Nanobody variants against cytochrome c oxidase assembly protein subunit 17

The starting design was a 122-residue nanobody that sat against a largely helical patch of its target, cytochrome c oxidase assembly protein subunit 17 from leotiomyceta, using all three CDRs and part of its framework. Every structure and every effect on binding described here was computed, not measured.

Target sequence: MSSASIQLPSTSSAAIAAPPKSESKPKPCCVCKEEKAIRDECMLFSKSNDAQKDCATTIDKYKSCMASFGFNLP

Starting design: AVQLQASGGGFVQPGGSLRLSCAASGFTDNIRIEGWFRQAPGKEREFVSYIYVSSGATYYEDSVKGRFTISRDNSKNTVYLQMNSLRAEDTATYYCAAVAQDEDTGGVNVYWGQGTQVTVSS

Here is the predicted structure of the unmutated complex.
């Protein structure tokens, strides 16, 4: 909704130099929400003994989306 | 140790009510979804309801919609299932489950609690 109402970005590790930048750059909590929800639902509804394998496609889609924002998940 | 503790089950007559609780403890992860499933003897486990922790959005299996209500107390890290207008077909072991993301690894896991028995019979 209002994710576009952000102030100018600054560096993440130099965030001490950029006062309102929490709104100016995306946070891991706040991007890829649909992909995250699909992954989480897949995990909840998996009936196998290896939910990670059952949900590999949704996990990979979430990881790929996060990587496009600079968040590299293992 | 990570634990989900389900409680509140019991014996109730048709038309009665019960409230199940699922207390989460030992989580270092962020819990993302919590839900209830049930399993009658000789049947597969089936979905009942779930709730997204951050938004509070709720979802219900059609046969329980309007009779069951899921809710969460964030201060107690506990999810509840209020069951009204109970019927014989609601008899089952009820299990709570949680999907959580590990803050350190970013990995996602699903966790299951011990069941609590609900018996609806006259």
């Amino acid at each position: 909704m209002s994710s576009a109402s952000i102030q100018l970005p600054s560096t993440s590790s130099a965030a001490i130099a950029a006062p309102p930048k929490s709104e100016s750059k995306p946070k891991p909590c706040c991007v890829c929400k649909e992909e995250k929800a699909i992954r989480d639902e897949c995990m909840l509804f998996s009936k196998s003994n290896d939910a990670q394998k059952d949900c590999a496609t949704t996990i990979d889609k979430y990881k790929s989306c996060m990587a496009s924002f600079g968040f590299n998940l293992p | 140790a990570v634990q989900l503790q389900a409680s509140g089950g019991g014996f109730v007559q048709p038309g009665g009510s019960l409230r199940l609780s699922c207390a989460a403890s030992g989580f270092t992860d962020n819990i993302r979804i919590e839900g209830w499933f049930r399993q009658a003897p000789g049947k597969e486990r089936e979905f009942v309801s779930y709730i997204y922790v951050s938004s509070g959005a709720t979802y219900y299996e059609d046969s329980v919609k309007g009779r069951f209500t899921i809710s969460r107390d964030n201060s107690k890290n506990t999810v509840y299932l209020q069951m009204n207008s109970l019927r014989a077909e609601d008899t089952a072991t009820y299990y709570c489950a949680a999907v959580a993301q590990d803050e350190d690894t970013g990995g996602v896991n699903v966790y299951w609690g011990q069941g609590t028995q609900v018996t609806v019979s006259s």

Residues are numbered sequentially along each chain, without an antibody scheme. The interface centered on the target's M43, L44 and F45, which were covered by the binder's F37 and F47 in the framework, Y50 in CDR2, and V99, V108 and V110 in CDR3. Beside this hydrophobic patch lay a charged one, where the binder's R32 and I33 met target D40, Y50 and Y52 hydrogen-bonded to target E41, and Q101 to target R39. Framework E44 formed a salt bridge with target K47. Each trial was compared with the best design up to that point, the parent sequence.

The first trial combined T105V and N109R in CDR3, and predicted binding was preserved. The binder's T105 had grazed target P74, whereas valine made no lasting contact. Arginine at 109 brushed target M43 and Q52 as lightly as asparagine had. Little changed at the interface, and neither swap was kept.

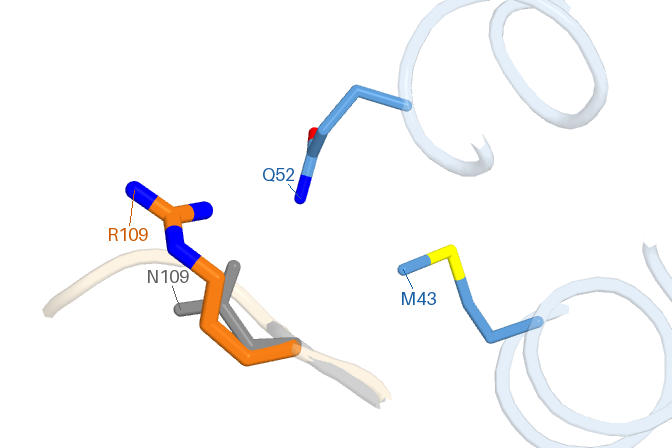
N109R is shown beside target M43 and Q52, with the old side chain in gray, the new one in orange and the target's residues in blue. Throughout, dashed lines are the polar contacts of just the one model drawn; the text goes by what most predictions agree on, which may be fewer bonds.

When Y50L and V108T were modeled together, the complex was destabilized. The binder's Y50 had hydrogen-bonded to target E41 while lying against L44 and F45, and its V108 had nestled among target R39, M43 and I59. The variant could not be placed reliably. Leucine has no hydroxyl to offer, and threonine puts one where a methyl group had been, so either swap could have been responsible.

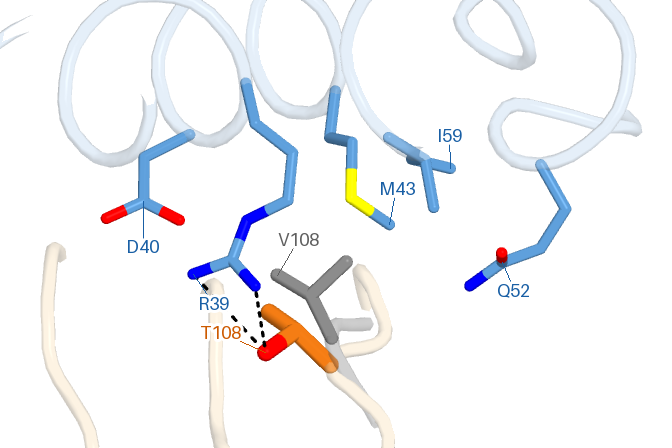
V108T is shown with target R39, D40, M43, Q52 and I59.

The I33N variant was predicted to bind far less tightly than the parent sequence. In CDR1, I33 had rested against target D40 and E41, and with asparagine no dependable binding arrangement emerged. Acidic neighbors might seem to invite a polar partner, but they also present carbon atoms, which a hydrophobic side chain probably covered better.

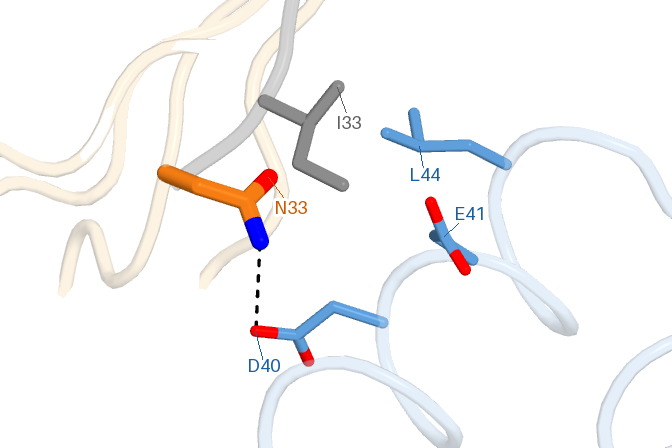
I33N is shown with target D40, E41 and L44.

With N109L in CDR3, predicted binding was impaired. Asparagine had only skimmed target M43 and Q52, and the leucine variant's position was uncertain, so the contacts did not explain the loss. Since arginine had been tolerated alongside T105V, this site may prefer a polar side chain.

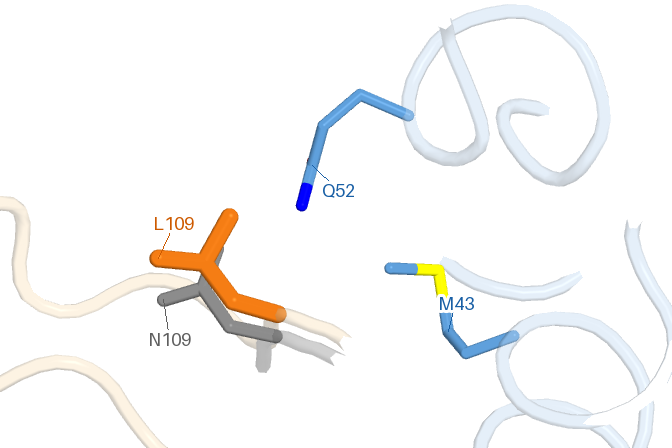
N109L is shown with target M43 and Q52.

When V108L was modeled, the complex was severely destabilized. Besides fitting among target R39, M43 and I59, this CDR3 valine had made a backbone hydrogen bond to target Q52. Leucine is also hydrophobic, yet it left the binder without a well-defined seat. I suspect the space was too tight for a longer side chain that branches one carbon farther out.

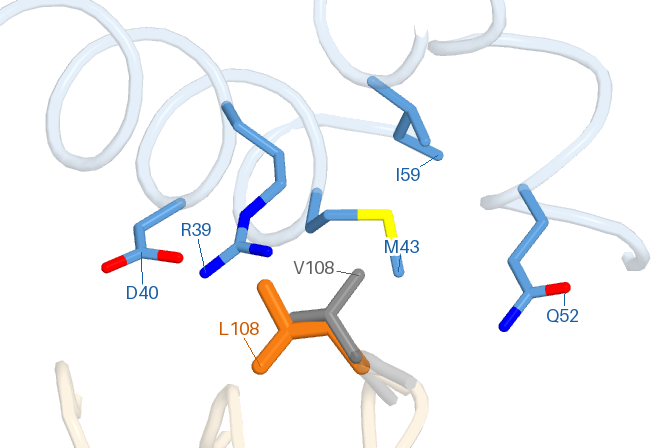
V108L is shown with target R39, D40, M43, Q52 and I59.

The V110L variant was expected to bind about as tightly as the parent sequence. Leucine kept this CDR3 position's contact with target M43 and extended to A51. Elsewhere, the binder's I33 picked up target L44 while its V99 lost target D40. There was apparently room for the extra carbon but no net benefit, and the parent sequence stayed as it was.

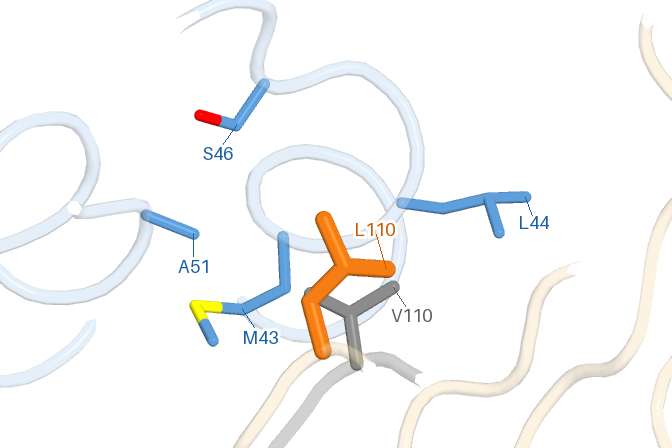
V110L is shown with target M43, L44, S46 and A51.

Under Y50N, computed binding was impaired. The CDR2 tyrosine had done two jobs, hydrogen-bonding to target E41 and covering L44 and F45. The variant gave no trustworthy structure, but asparagine is probably too short and polar to do both. This loss also made Y50L a plausible contributor to the earlier paired result.

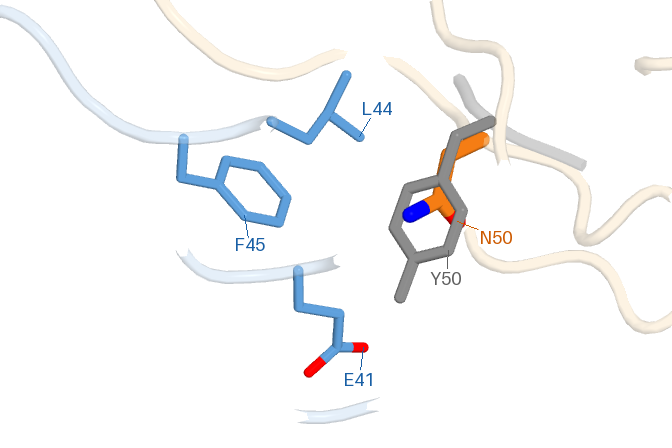
Y50N is shown with target E41, L44 and F45.

When I33Y and Q101Y were modeled together, the complex was greatly destabilized. The binder's I33 had lain against target D40 and E41, and Q101 in CDR3 had hydrogen-bonded to target R39. Where the tyrosines would sit remained unclear. Crowding at 33 and a lost hydrogen bond at 101 were both possible, and this trial could not separate them.

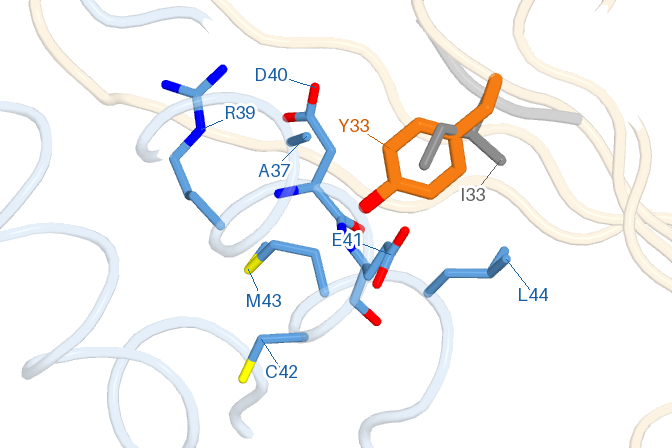
I33Y is shown near target D40, E41 and L44, with the variant laid onto the earlier design's pose.

The V110W variant was predicted to bind much less tightly than the parent sequence. Valine had leaned on target M43, and with tryptophan the binder found no settled orientation. Given that leucine had fitted, the likeliest reading was that the spare room could not take a broad, rigid indole ring.

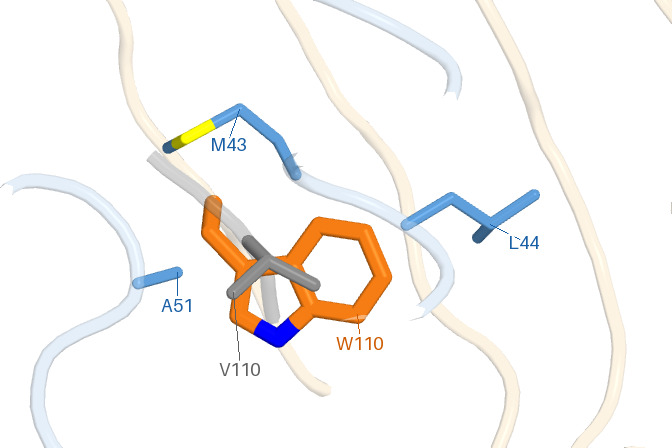
V110W is shown with target M43, L44 and A51.

With T105D and G106P in CDR3, modeled binding was impaired. The binder's T105 and G106 had made only glancing contact with target P74 and R39, respectively, and the variant's contacts could not be assigned. Proline restricts a backbone that glycine leaves free, so it may have distorted the loop, though the new charge at 105 could also have mattered.

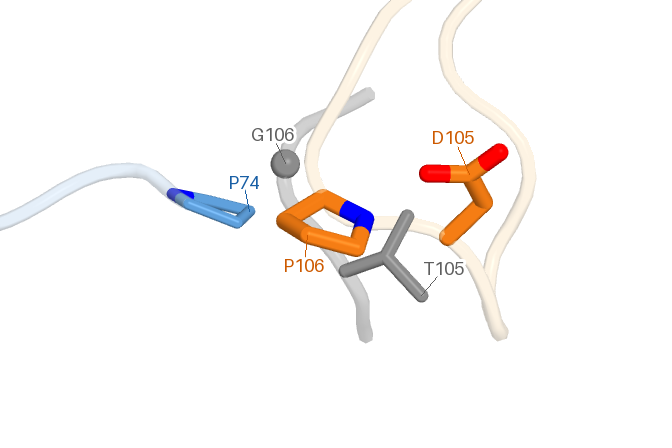
G106P and T105D are shown with target P74.

When R32L and E34D were modeled in CDR1, the stability of the complex was essentially unaffected. The binder's R32 had formed a salt bridge with target D40 but also sat close to the positive K36 and R39, and leucine only grazed all three. Losing attraction and repulsion together may have roughly canceled out. Neither acid at 34 held a steady contact, while the binder's I33 traded target E41 for L44. The pair was not carried forward.

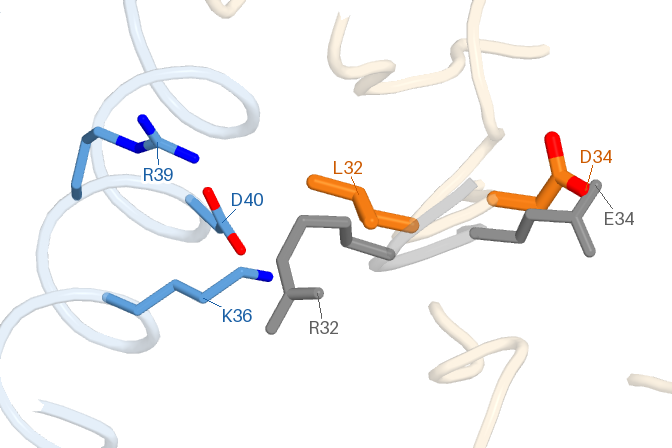
R32L and E34D are shown with target K36, R39 and D40.

The variant carrying V108E and N109D was predicted to bind far less tightly than the parent sequence, and its placement was unreliable. The binder's V108 had been held by target R39, M43 and I59, whereas its N109 had hardly engaged. Burying a carboxylate against methionine and isoleucine would probably cost more than the nearby arginine could repay, although neither swap was tested alone.

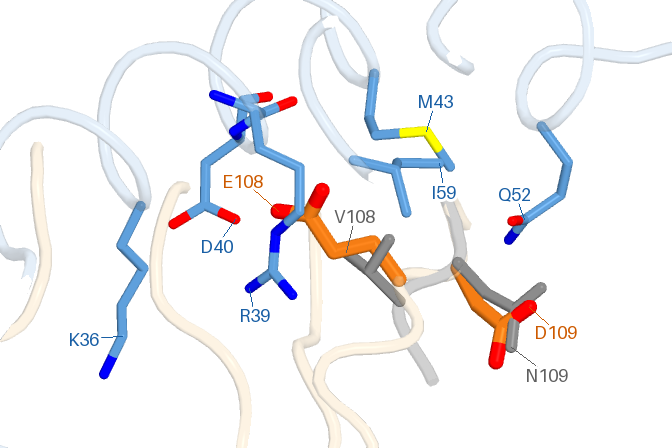
V108E and N109D are shown near target R39, M43, Q52 and I59, with the variant laid onto the earlier design's pose.

Under Y52W with V108L, predicted binding was badly impaired. The binder's Y52 had touched and hydrogen-bonded to target E41, its V108 had filled the space by target M43 and I59, and no clear arrangement replaced these contacts. Because V108L alone had already caused a large loss, the trial said little about tryptophan at 52.

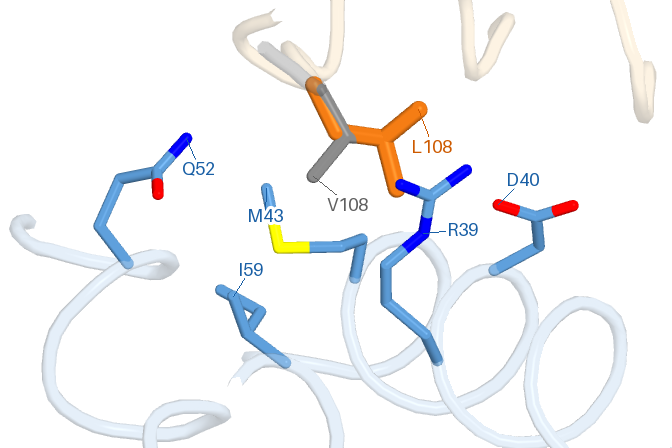
V108L is shown with target R39, D40, M43, Q52 and I59, with the variant laid onto the earlier design's pose.

When V110K was modeled, the complex was about as stable as before. Where valine had met only target M43, lysine lay along M43, L44 and A51 and hydrogen-bonded to the backbone of M43, L44 and S46. The binder's I33 again exchanged target E41 for L44. The cost of stripping water from the charged amine may have offset the new bonds, and the swap was not kept.

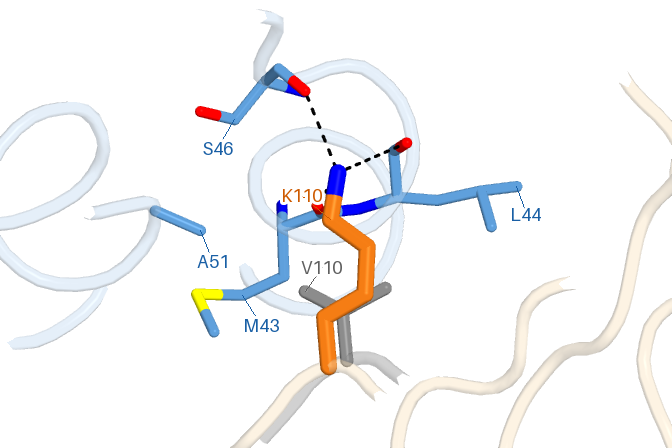
V110K is shown with target M43, L44, S46 and A51.

The variant combining I33L and V110L was predicted to bind more tightly than the parent sequence. Leucine at 33 kept target D40 and shifted from E41 to L44, while leucine at 110 added target L44 and A51 to the existing M43 contact. Both thus converged on L44, plausibly burying it better. V110L alone had been neutral, which pointed to I33L or to the two acting together. Both swaps entered the parent sequence.

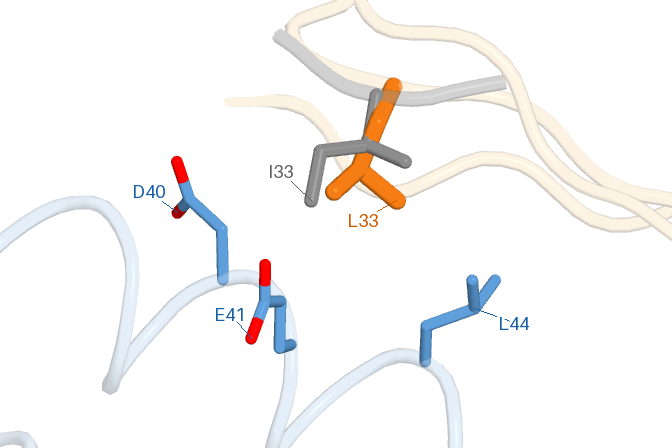
I33L is shown with target D40, E41 and L44.

With R32K on this new parent sequence, computed binding was impaired. Arginine had lain against target K36 and D40 and formed a salt bridge with the latter, whereas lysine merely touched D40. The lost bridge may not be the whole explanation, since leucine had been tolerated alongside E34D in the earlier background. Perhaps lysine brought a charge to the interface without pairing it.

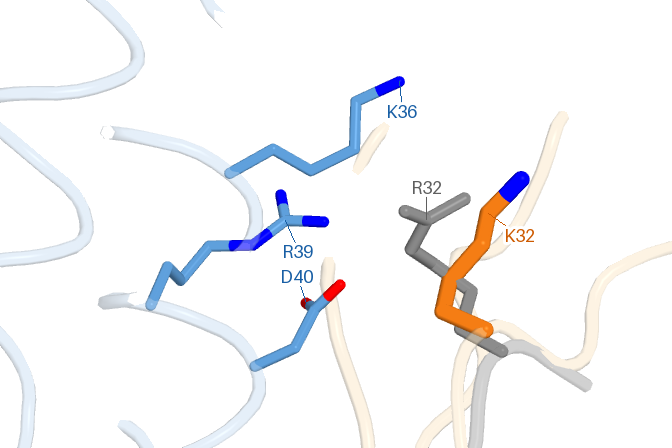
R32K is shown with target K36, R39 and D40.

When Y52S was modeled in CDR2, the complex was stabilized. Tyrosine had rested on target E41 and hydrogen-bonded to it, while serine made no persistent contact, so the contacts did not account for the gain. The binder's Y50 also bonded to E41, which may have made a second tyrosine dispensable. S52 joined L33 and L110 in the parent sequence.

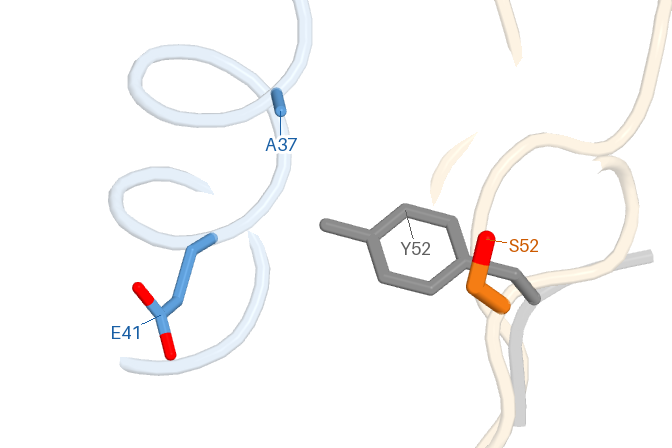
Y52S is shown with target A37 and E41.

The V108W variant was expected to bind far less tightly than the parent sequence. Valine's fit among target R39, M43 and I59, with its backbone bond to Q52, gave way to a poorly defined complex. As with leucine, the result suggested a site with no room for a larger side chain.

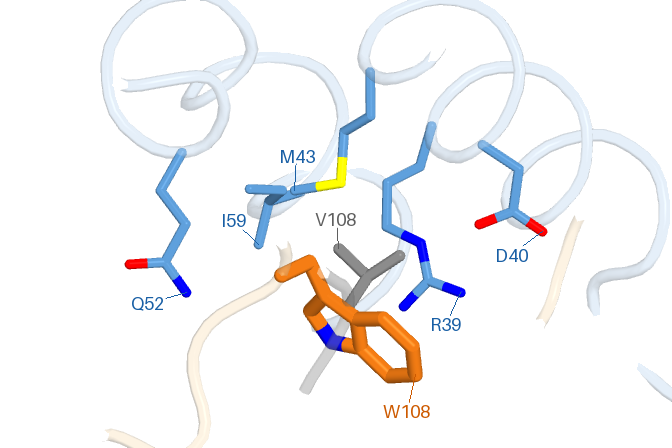
V108W is shown with target R39, D40, M43, Q52 and I59.

Under G106H in CDR3, predicted binding was greatly improved. Glycine had offered only a backbone hydrogen bond to target R39. Histidine kept that bond, added one to target Y62, and settled against Y62 and L73, while the binder's neighboring T105 closed onto target P74. A ring able to both pack and hydrogen-bond seemed well suited to extending the interface onto this surface, and the swap was kept.

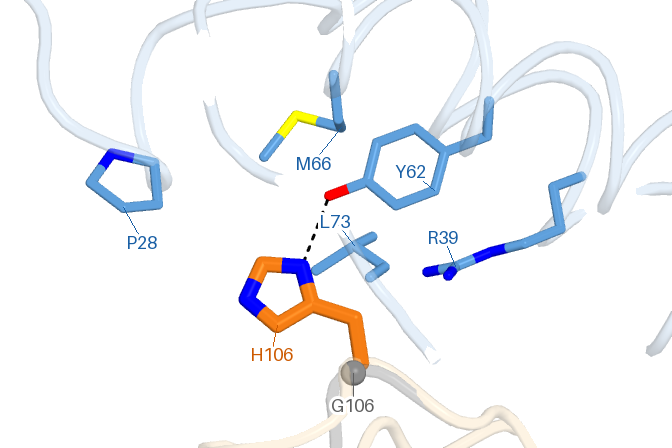
G106H is shown with target P28, R39, Y62, M66 and L73.

The best design overall carried I33L, Y52S, G106H and V110L. It ranked far above the start in predicted binding, and its interface was modeled with confidence.

Final design: AVQLQASGGGFVQPGGSLRLSCAASGFTDNIRLEGWFRQAPGKEREFVSYISVSSGATYYEDSVKGRFTISRDNSKNTVYLQMNSLRAEDTATYYCAAVAQDEDTHGVNLYWGQGTQVTVSS

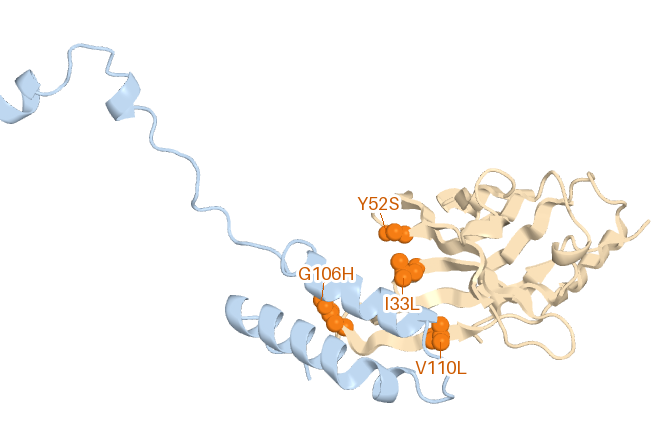
The whole final complex is shown with the target in pale blue, the binder in pale orange and the side chains that differ from the start as orange spheres.

Taken together, the predictions favored a binder that covered the target's M43, L44 and F45 with hydrophobic side chains: F37, F47 and V99, which were never varied, a tyrosine at 50 that also bonded to target E41, and the paired leucines at 33 and 110. They favored a compact valine at binder position 108, and a histidine at 106 to reach target Y62 and L73. Around that core, the best design used R32, Q101 and N109 for polar bonds to target D40, R39 and Q52, respectively, and did better with a small serine than a tyrosine at 52. The predictions argued against enlarging 108, and against asparagine at 33 or 50, tryptophan at 110, leucine at 109 and lysine at 32. Polar or acidic residues at 108, proline at 106 and tyrosine at 33 or 101 also looked unfavorable, though they were seen only in paired swaps.